# Nanobody replacements against an Acinetobacter LysR substrate-binding domain

The target was a LysR substrate-binding domain-containing protein from Acinetobacter, possibly one domain of the full protein. Its site spanned helix, strand and loop, and was rich in acidic side chains.

Target sequence: MTNFDITNSERCFKIALTDIGGLYFLPKIYEKLDKIAPNISLEVVSMDMNKLTDWLITGKIDAAICNKNLEDRNINTLKLFQEKYVCLVSNNIKLENNELTLQQFLKENHAIVSASTGHNLVENYLNKKGLRRKIKLRVPQFSILNELIEKHNLIVTVPERISLFFESNKNINIYDVPFELPEFDITLHWYKKSSDIAAQKWFIKFLQHTLNNLTI

Starting nanobody: QVQLQESGGGLVQAGGSLRLSCAASGTIVSKRPSGWYRQAPGKERELVAGITRTGGILYADSVKGRFTISRDNAKNTVYLQMNSLKPEDTAVYYCAVRTKGRRLNSLDNLYWGQGTQVTVSS

The predicted pose of the binder on its target:
Amino acid sequence: MTNFDITNSERCFKIALTDIGGLYFLPKIYEKLDKIAPNISLEVVSMDMNKLTDWLITGKIDAAICNKNLEDRNINTLKLFQEKYVCLVSNNIKLENNELTLQQFLKENHAIVSASTGHNLVENYLNKKGLRRKIKLRVPQFSILNELIEKHNLIVTVPERISLFFESNKNINIYDVPFELPEFDITLHWYKKSSDIAAQKWFIKFLQHTLNNLTI
Amino acid sequence: QVQLQESGGGLVQAGGSLRLSCAASGTIVSKRPSGWYRQAPGKERELVAGITRTGGILYADSVKGRFTISRDNAKNTVYLQMNSLKPEDTAVYYCAVRTKGRRLNSLDNLYWGQGTQVTVSS
């Protein structure tokens, strides 16, 4: 029997997340982990989509949650849920009929995050359509943007669940992206051939159970 | 066209429970943000619980841990389970589905139900 000893283990599990993935997932993960496995520790590694497969295969991380399928024969993938993008817009930007049109979207200034986060679908769509938006700010992570959106009339595109963290800011409105983007999957990834298969199986099952029915 | 039919309100003693239901027609509740709002006498209408298209959920701080919103997409119905009710929860409760924008806390651009009274006695 290769059961993982949850009670006594001092294993450090490593998970790759974006900053907004941390904001959304980590509070529940840590709360549950602390209750059922108090001697286990957790390390969050900042997401880099270019390195993710190598990190999983070499054991630098035990799991990753991201917005793309890795499509590698050695990597397991599990869909957690589907998501859509929405736009965060300052109240200072005047919109006709309380709608963000494509013309206004292209006219206004935008802040975007690094493609290494995996959040580049909007730019890919625009490029395919021969459209360009005005990018005034490029940042490594989403978390920087809250104050900047409000004060500087920037549009930011975020996953819909992340927009819920902005609901308390009455100076920011939330609109659809003004063109048809498909929903995207939020997916969990892990290496098929882990050297510590009992610990990995437990950790993946723990994540699957814990991340069911997330709320803010 | 859009109709939101609320049920389940009533009089209950403090500490009790109620379950509100909102059956929708003329709109699909899984394609728009929707939820429950309430208005107490002399106060502005406020979000109680909302659910996004993709299933993200937001609760007002005053009800967190006591109320549960859920959605049955097959029945096109939104529910609010209200447990551990307090006299402060006394209000008219409205089901709503958003017509424009995605912000749950905004009171603009919503289709509203007629409202159902919830009264919590001491």

Residues are numbered sequentially along each chain, not by an antibody scheme. Initially, the binder's CDR2 lay against target Glu83, Glu160, Arg161 and Leu164, while CDR3 reached Glu167, the strand at Ile174 and the loop from Asn97 to Glu99. All structures and binding changes were computed, and none was confirmed by measurement.

## Trial 1: I57V/L58E/R103T

Relative to the starting design, I57V/L58E/R103T made the predicted interaction far weaker. Binder Leu58 and Arg103 had both rested on target Glu167, the arginine forming a salt bridge, while Ile57 only grazed the target. The variant could not be placed reliably. Removing a positive charge and adding a negative one beside Glu167 plausibly caused repulsion, though no replacement was isolated. The starting design remained the running best.

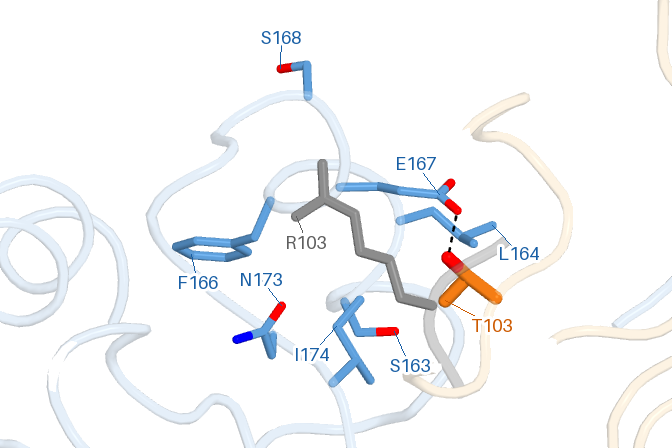
R103T near target Glu167 and Ile174, with the old side chain gray, the new one orange and target residues blue. Throughout, dashed lines are the polar contacts of just the one model drawn; some don't hold up in repeat predictions, and the text doesn't count them.

## Trial 2: T52I/T54S/I57T

With T52I/T54S/I57T, the complex was predicted to be more stable. Binder Ile52 gave up threonine's hydrogen bond to target Glu160 but packed against Arg161 as well as Glu160 and Leu164, whose hydrocarbon portions may suit a nonpolar neighbour. Binder Ser54 kept the hydrogen bonds of Thr54, except that from its side chain to Arg161, and position 57 stayed peripheral. All three replacements were carried forward, their separate contributions unknown.

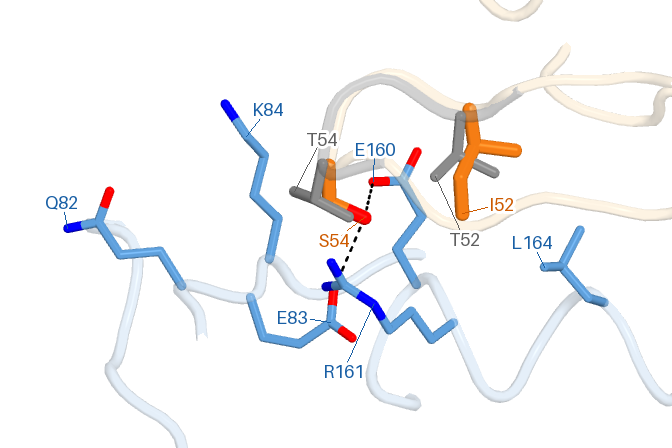
T54S and T52I beside target Glu83, Glu160, Arg161 and Leu164.

## Trial 3: I52R

The replacement was I52R, and the binder's predicted hold became far looser. Binder Ile52 had nestled against target Glu160, Arg161 and Leu164; with arginine, no dependable pose emerged. Although arginine could in principle pair with Glu160, it was probably too long for this space and may have been repelled by Arg161. Ile52 stayed.

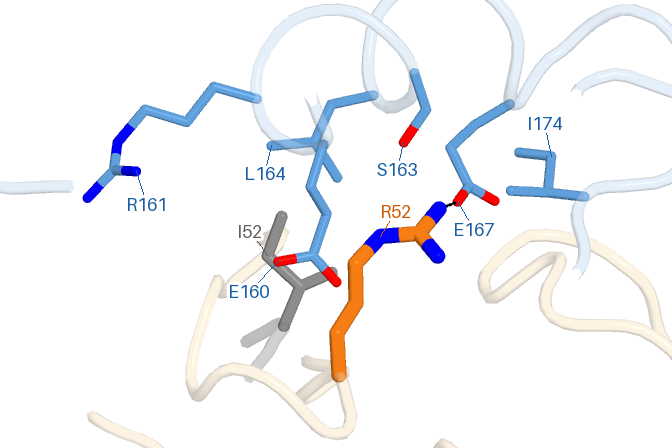
I52R among target Glu160, Arg161 and Leu164.

## Trial 4: L104F

For predicted binding, L104F was harmful. Binder Phe104 kept leucine's backbone hydrogen bond to target Glu167 and added packing against Leu164 and Glu167, while binder Arg103 gained a hydrogen bond to the backbone of target Ile172. These added contacts did not explain the decline. Leu104 was retained.

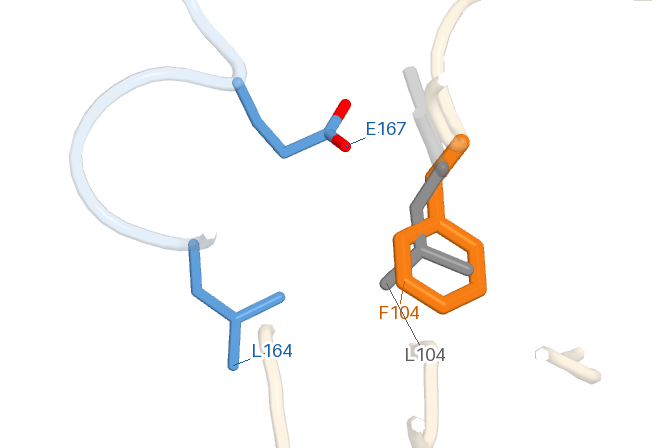
L104F beside target Leu164 and Glu167.

## Trial 5: R103W

Relative to the running best, R103W weakened the modelled interaction. Binder Arg103 had made a salt bridge with target Glu167, hydrogen-bonded to the backbones of Glu167 and Asn169, and lain against Ile174. Tryptophan merely leaned on Glu167, suggesting that a rigid ring could not replace arginine's reach and hydrogen-bond donors. Arg103 stayed.

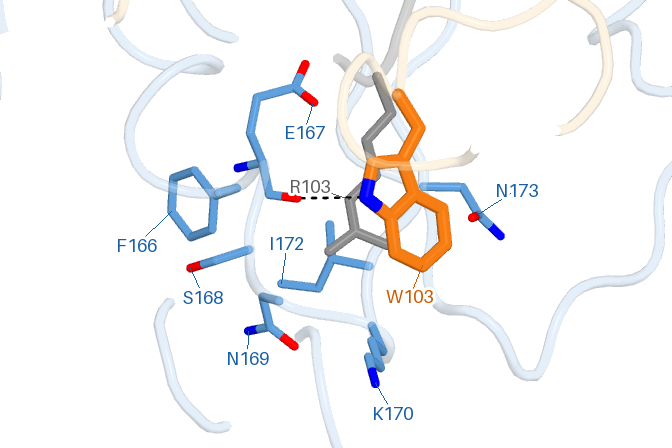
R103W near target Glu167, Asn169 and Ile172.

## Trial 6: T57S

With T57S, the complex was expected to be about as stable as before. Binder Thr57 had only brushed target Leu164 and Ile216. Ser57 formed a backbone-to-backbone hydrogen bond with Ile216, but a bond to the last residue of a chain, which is often mobile, may be worth little. Thr57 was kept.

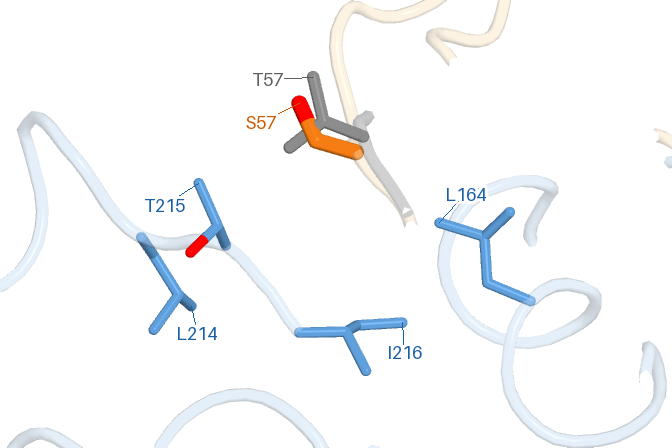
T57S near target Leu164 and Ile216.

## Trial 7: I52H/S54N/G55E

The replacements were I52H/S54N/G55E, and the computed hold was far looser. Binder Ile52 and Ser54 had supplied packing and hydrogen bonds around target Glu160 and Arg161, with Gly55 just reaching Arg161. The variant had no trustworthy pose, so crowding of this loop is only a possible explanation. The running best was unchanged.

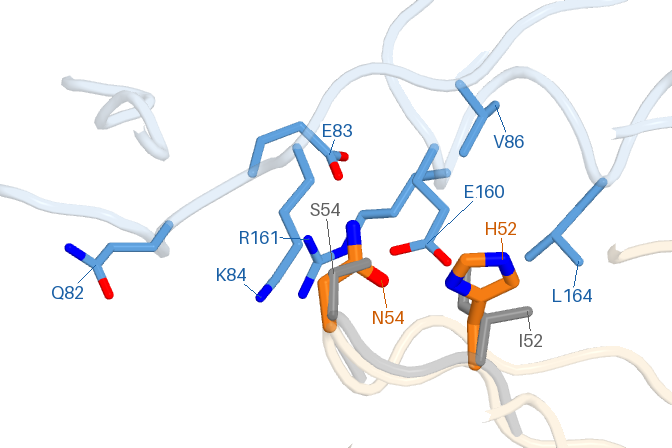
S54N and I52H laid onto the earlier design's pose, near target Glu83, Glu160 and Arg161.

## Trial 8: R53P

For modelled binding, R53P was beneficial. Binder Arg53 had formed salt bridges with target Glu160 and Asp176, but also sat near the positive Lys84. Pro53 simply rested against Glu160, and binder Arg32 took up a salt bridge with Asp176. Proline may have stiffened CDR2 in a useful shape. Relief of repulsion was less certain, since binder Arg102 now approached Lys84. Pro53 joined the running best.

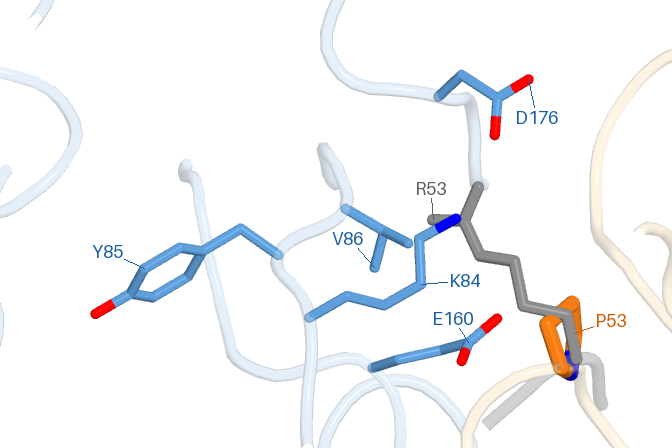
R53P near target Lys84, Glu160 and Asp176.

## Trial 9: I52E/S54E/G56D

Compared with the running best, I52E/S54E/G56D made the predicted interaction much weaker. Binder Ile52 had touched target Glu160, Ser54 had hydrogen-bonded to Glu83 and Glu160, and Gly56 had skimmed Tyr24, Arg161 and Leu164. No reliable arrangement was found, probably because the new carboxylates faced an already acidic patch. The set was dropped.

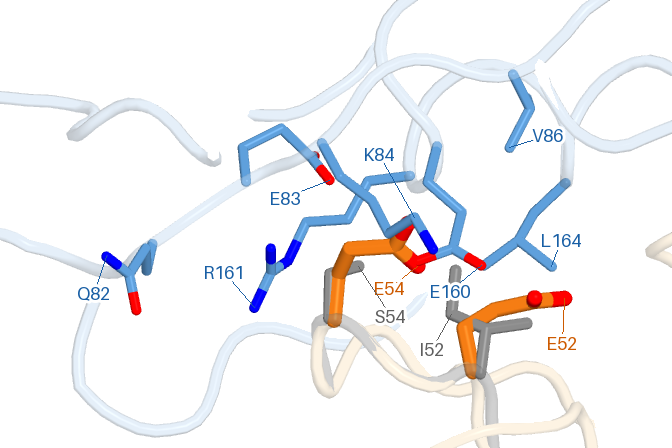
S54E and I52E laid onto the earlier design's pose, near target Glu83, Glu160 and Arg161.

## Trial 10: I28D

With I28D, the modelled complex was about as stable as before. Neither isoleucine nor aspartate at this binder CDR1 position made lasting contact with the target, which likely explains the tolerance. Binder Arg103 lost its packing against target Asn173 at no evident cost. The running best kept Ile28.

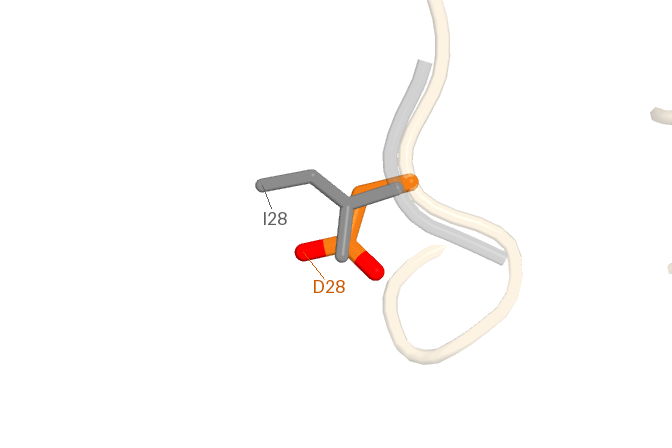
I28D, with no target residue close enough to be drawn.

## Trial 11: I52R/P53H/L104H

The replacements were I52R/P53H/L104H, and the predicted hold loosened greatly. Binder Ile52 and Pro53 had sat against target Glu160, and the Leu104 backbone had bonded to Glu167. The variant could not be positioned with confidence. I52R alone had caused a large predicted loss and may have sufficed here, leaving the histidines' effects unknown. None was kept.

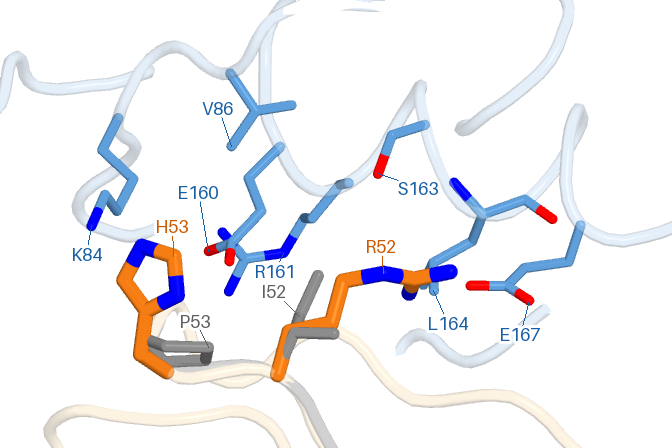
I52R and P53H laid onto the earlier design's pose, near target Glu160, Arg161 and Leu164.

## Trial 12: S54N/T57A/N109D

For computed binding, S54N/T57A/N109D was detrimental. Binder Asn54 preserved serine's hydrogen bonds but lost its packing against target Glu83 and Glu160. Binder Ala57 shed faint contacts with the target's C-terminus, while Asp109 in CDR3 gained a hydrogen bond to target Asn98. A poorer fit at position 54 was possible, but the contacts identified no clear cause. The running best stood.

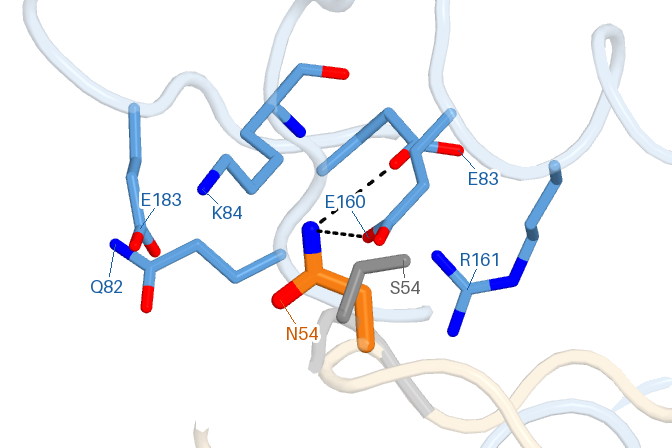
S54N beside target Glu83, Glu160 and Arg161.

## Trial 13: I28D/T99P/R102G

Relative to the running best, I28D/T99P/R102G strengthened the predicted interaction. Binder Gly102 kept the backbone pairing with target Ile174, giving up arginine's packing, its salt bridges to Glu160 and Asp176, and its proximity to Lys84. Nearby, binder Lys100 gained a salt bridge with target Glu99 and binder Gly101 gained backbone hydrogen bonds to target Asn98, although binder Arg103 lost its salt bridge.

Binder positions 28 and 99 had no persistent contact before or after. As I28D alone had been neutral, proline and glycine may have reshaped CDR3 to meet the target loop, but neither was tested separately. All three replacements were carried forward.

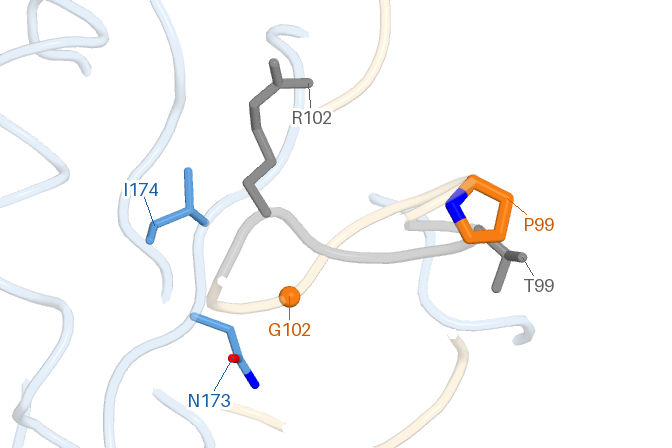
R102G and T99P with target Asn173 and Ile174, the old binder laid onto the new pose.

## Trial 14: L58P/G101K/R103L

With L58P/G101K/R103L, the complex was predicted to be far less stable. Binder position 58 switched from target Glu167 to Leu164. Binder Lys101 lost glycine's bonds to target Asn98, reaching Asp176 and Glu180 instead, and Leu103 met Asn98, Asn173 and Tyr175 without arginine's grip on Glu167. Binder Lys100 and Asn105 also lost hydrogen bonds, suggesting a CDR3 rearrangement that a new salt bridge to Glu180 could not offset. The set was discarded.

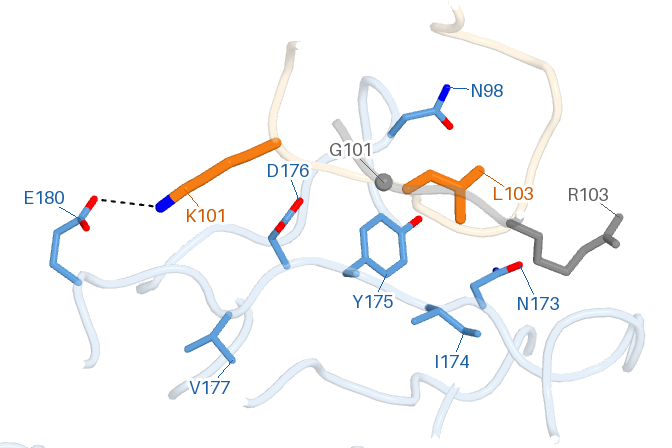
R103L and G101K near target Asn98, Tyr175 and Glu180, the old binder laid onto the new pose.

## Trial 15: G56V/Y59S/G101T

The replacements were G56V/Y59S/G101T, and the modelled hold was looser. Binder Val56 gained packing against target Tyr24, Arg161 and Leu164, but binder Ile52 lost contact with Arg161, as did Ser54 with Glu83. Binder Thr101 exchanged glycine's bonds to target Asn98 for bonds to Asp176, and Ser59 lost a marginal contact with Ile216. Side chains at either glycine may have displaced more useful interactions. None was adopted.

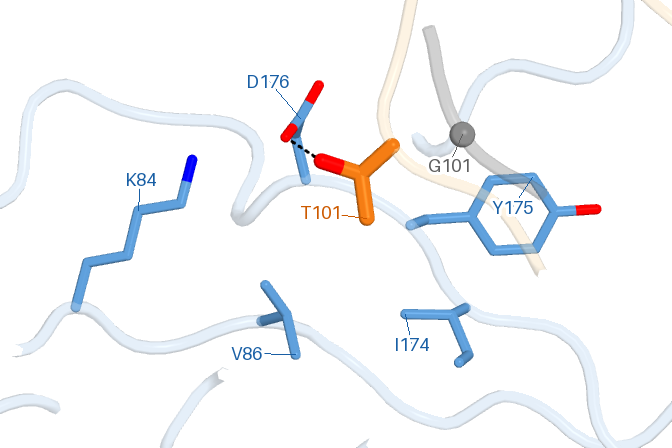
G101T near target Ile174, Tyr175 and Asp176, the old binder laid onto the new pose.

## Trial 16: S54N/K100E/R103Q

For predicted binding, S54N/K100E/R103Q was very harmful. The pose shifted, and binder Asn54 lacked serine's bonds to target Glu160. Binder Glu100 lost lysine's links to target Asn97 and Glu99, Gln103 touched Asn173 and Tyr175 but not Glu167, and Gly101 detached from Asn98. Reversing the charge beside Glu99 plausibly contributed, though the effects could not be separated. The running best was retained.

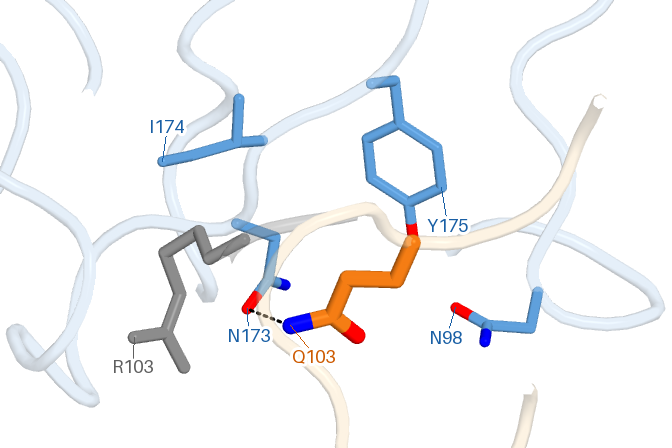
R103Q near target Asn173 and Tyr175, the old binder laid onto the new pose.

## Final design: I28D/T52I/R53P/T54S/I57T/T99P/R102G

The overall best design came from trial 13 and included the replacements from trials 2 and 8. It was predicted to bind far better than the start, with a confidently modelled interface.

Final sequence: QVQLQESGGGLVQAGGSLRLSCAASGTDVSKRPSGWYRQAPGKERELVAGIIPSGGTLYADSVKGRFTISRDNAKNTVYLQMNSLKPEDTAVYYCAVRPKGGRLNSLDNLYWGQGTQVTVSS

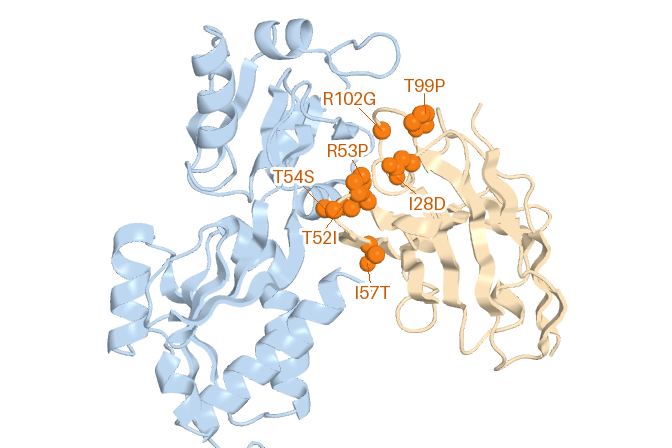
The final complex, with the target pale blue, the binder pale orange and side chains that differ from the start as orange spheres.

## What the predictions favoured

In the binder's CDR2, the predictions favoured compact residues against target Glu83, Glu160, Arg161 and Leu164: nonpolar Ile52, rigid Pro53 and small, hydrogen-bonding Ser54. Only Pro53 was shown to help in isolation. From CDR1, Arg32 paired with target Asp176.

In CDR3, they favoured positive Lys100 beside target Glu99, and glycines at 101 and 102, whose backbones paired with target Asn98 and Ile174. Binder Leu58, Arg103, Leu104 and Asn105 surrounded target Glu167, with arginine preferred at 103 and leucine over phenylalanine at 104. Binder positions 28 and 57 tolerated the single replacements tried.

The predictions argued against arginine at 52 and, from combined replacements only, against acidic residues facing the target's glutamates or larger side chains at 54 to 56 and 101. Extra packing or salt bridges did not reliably improve predicted binding, and the fit of the loops appeared to matter more.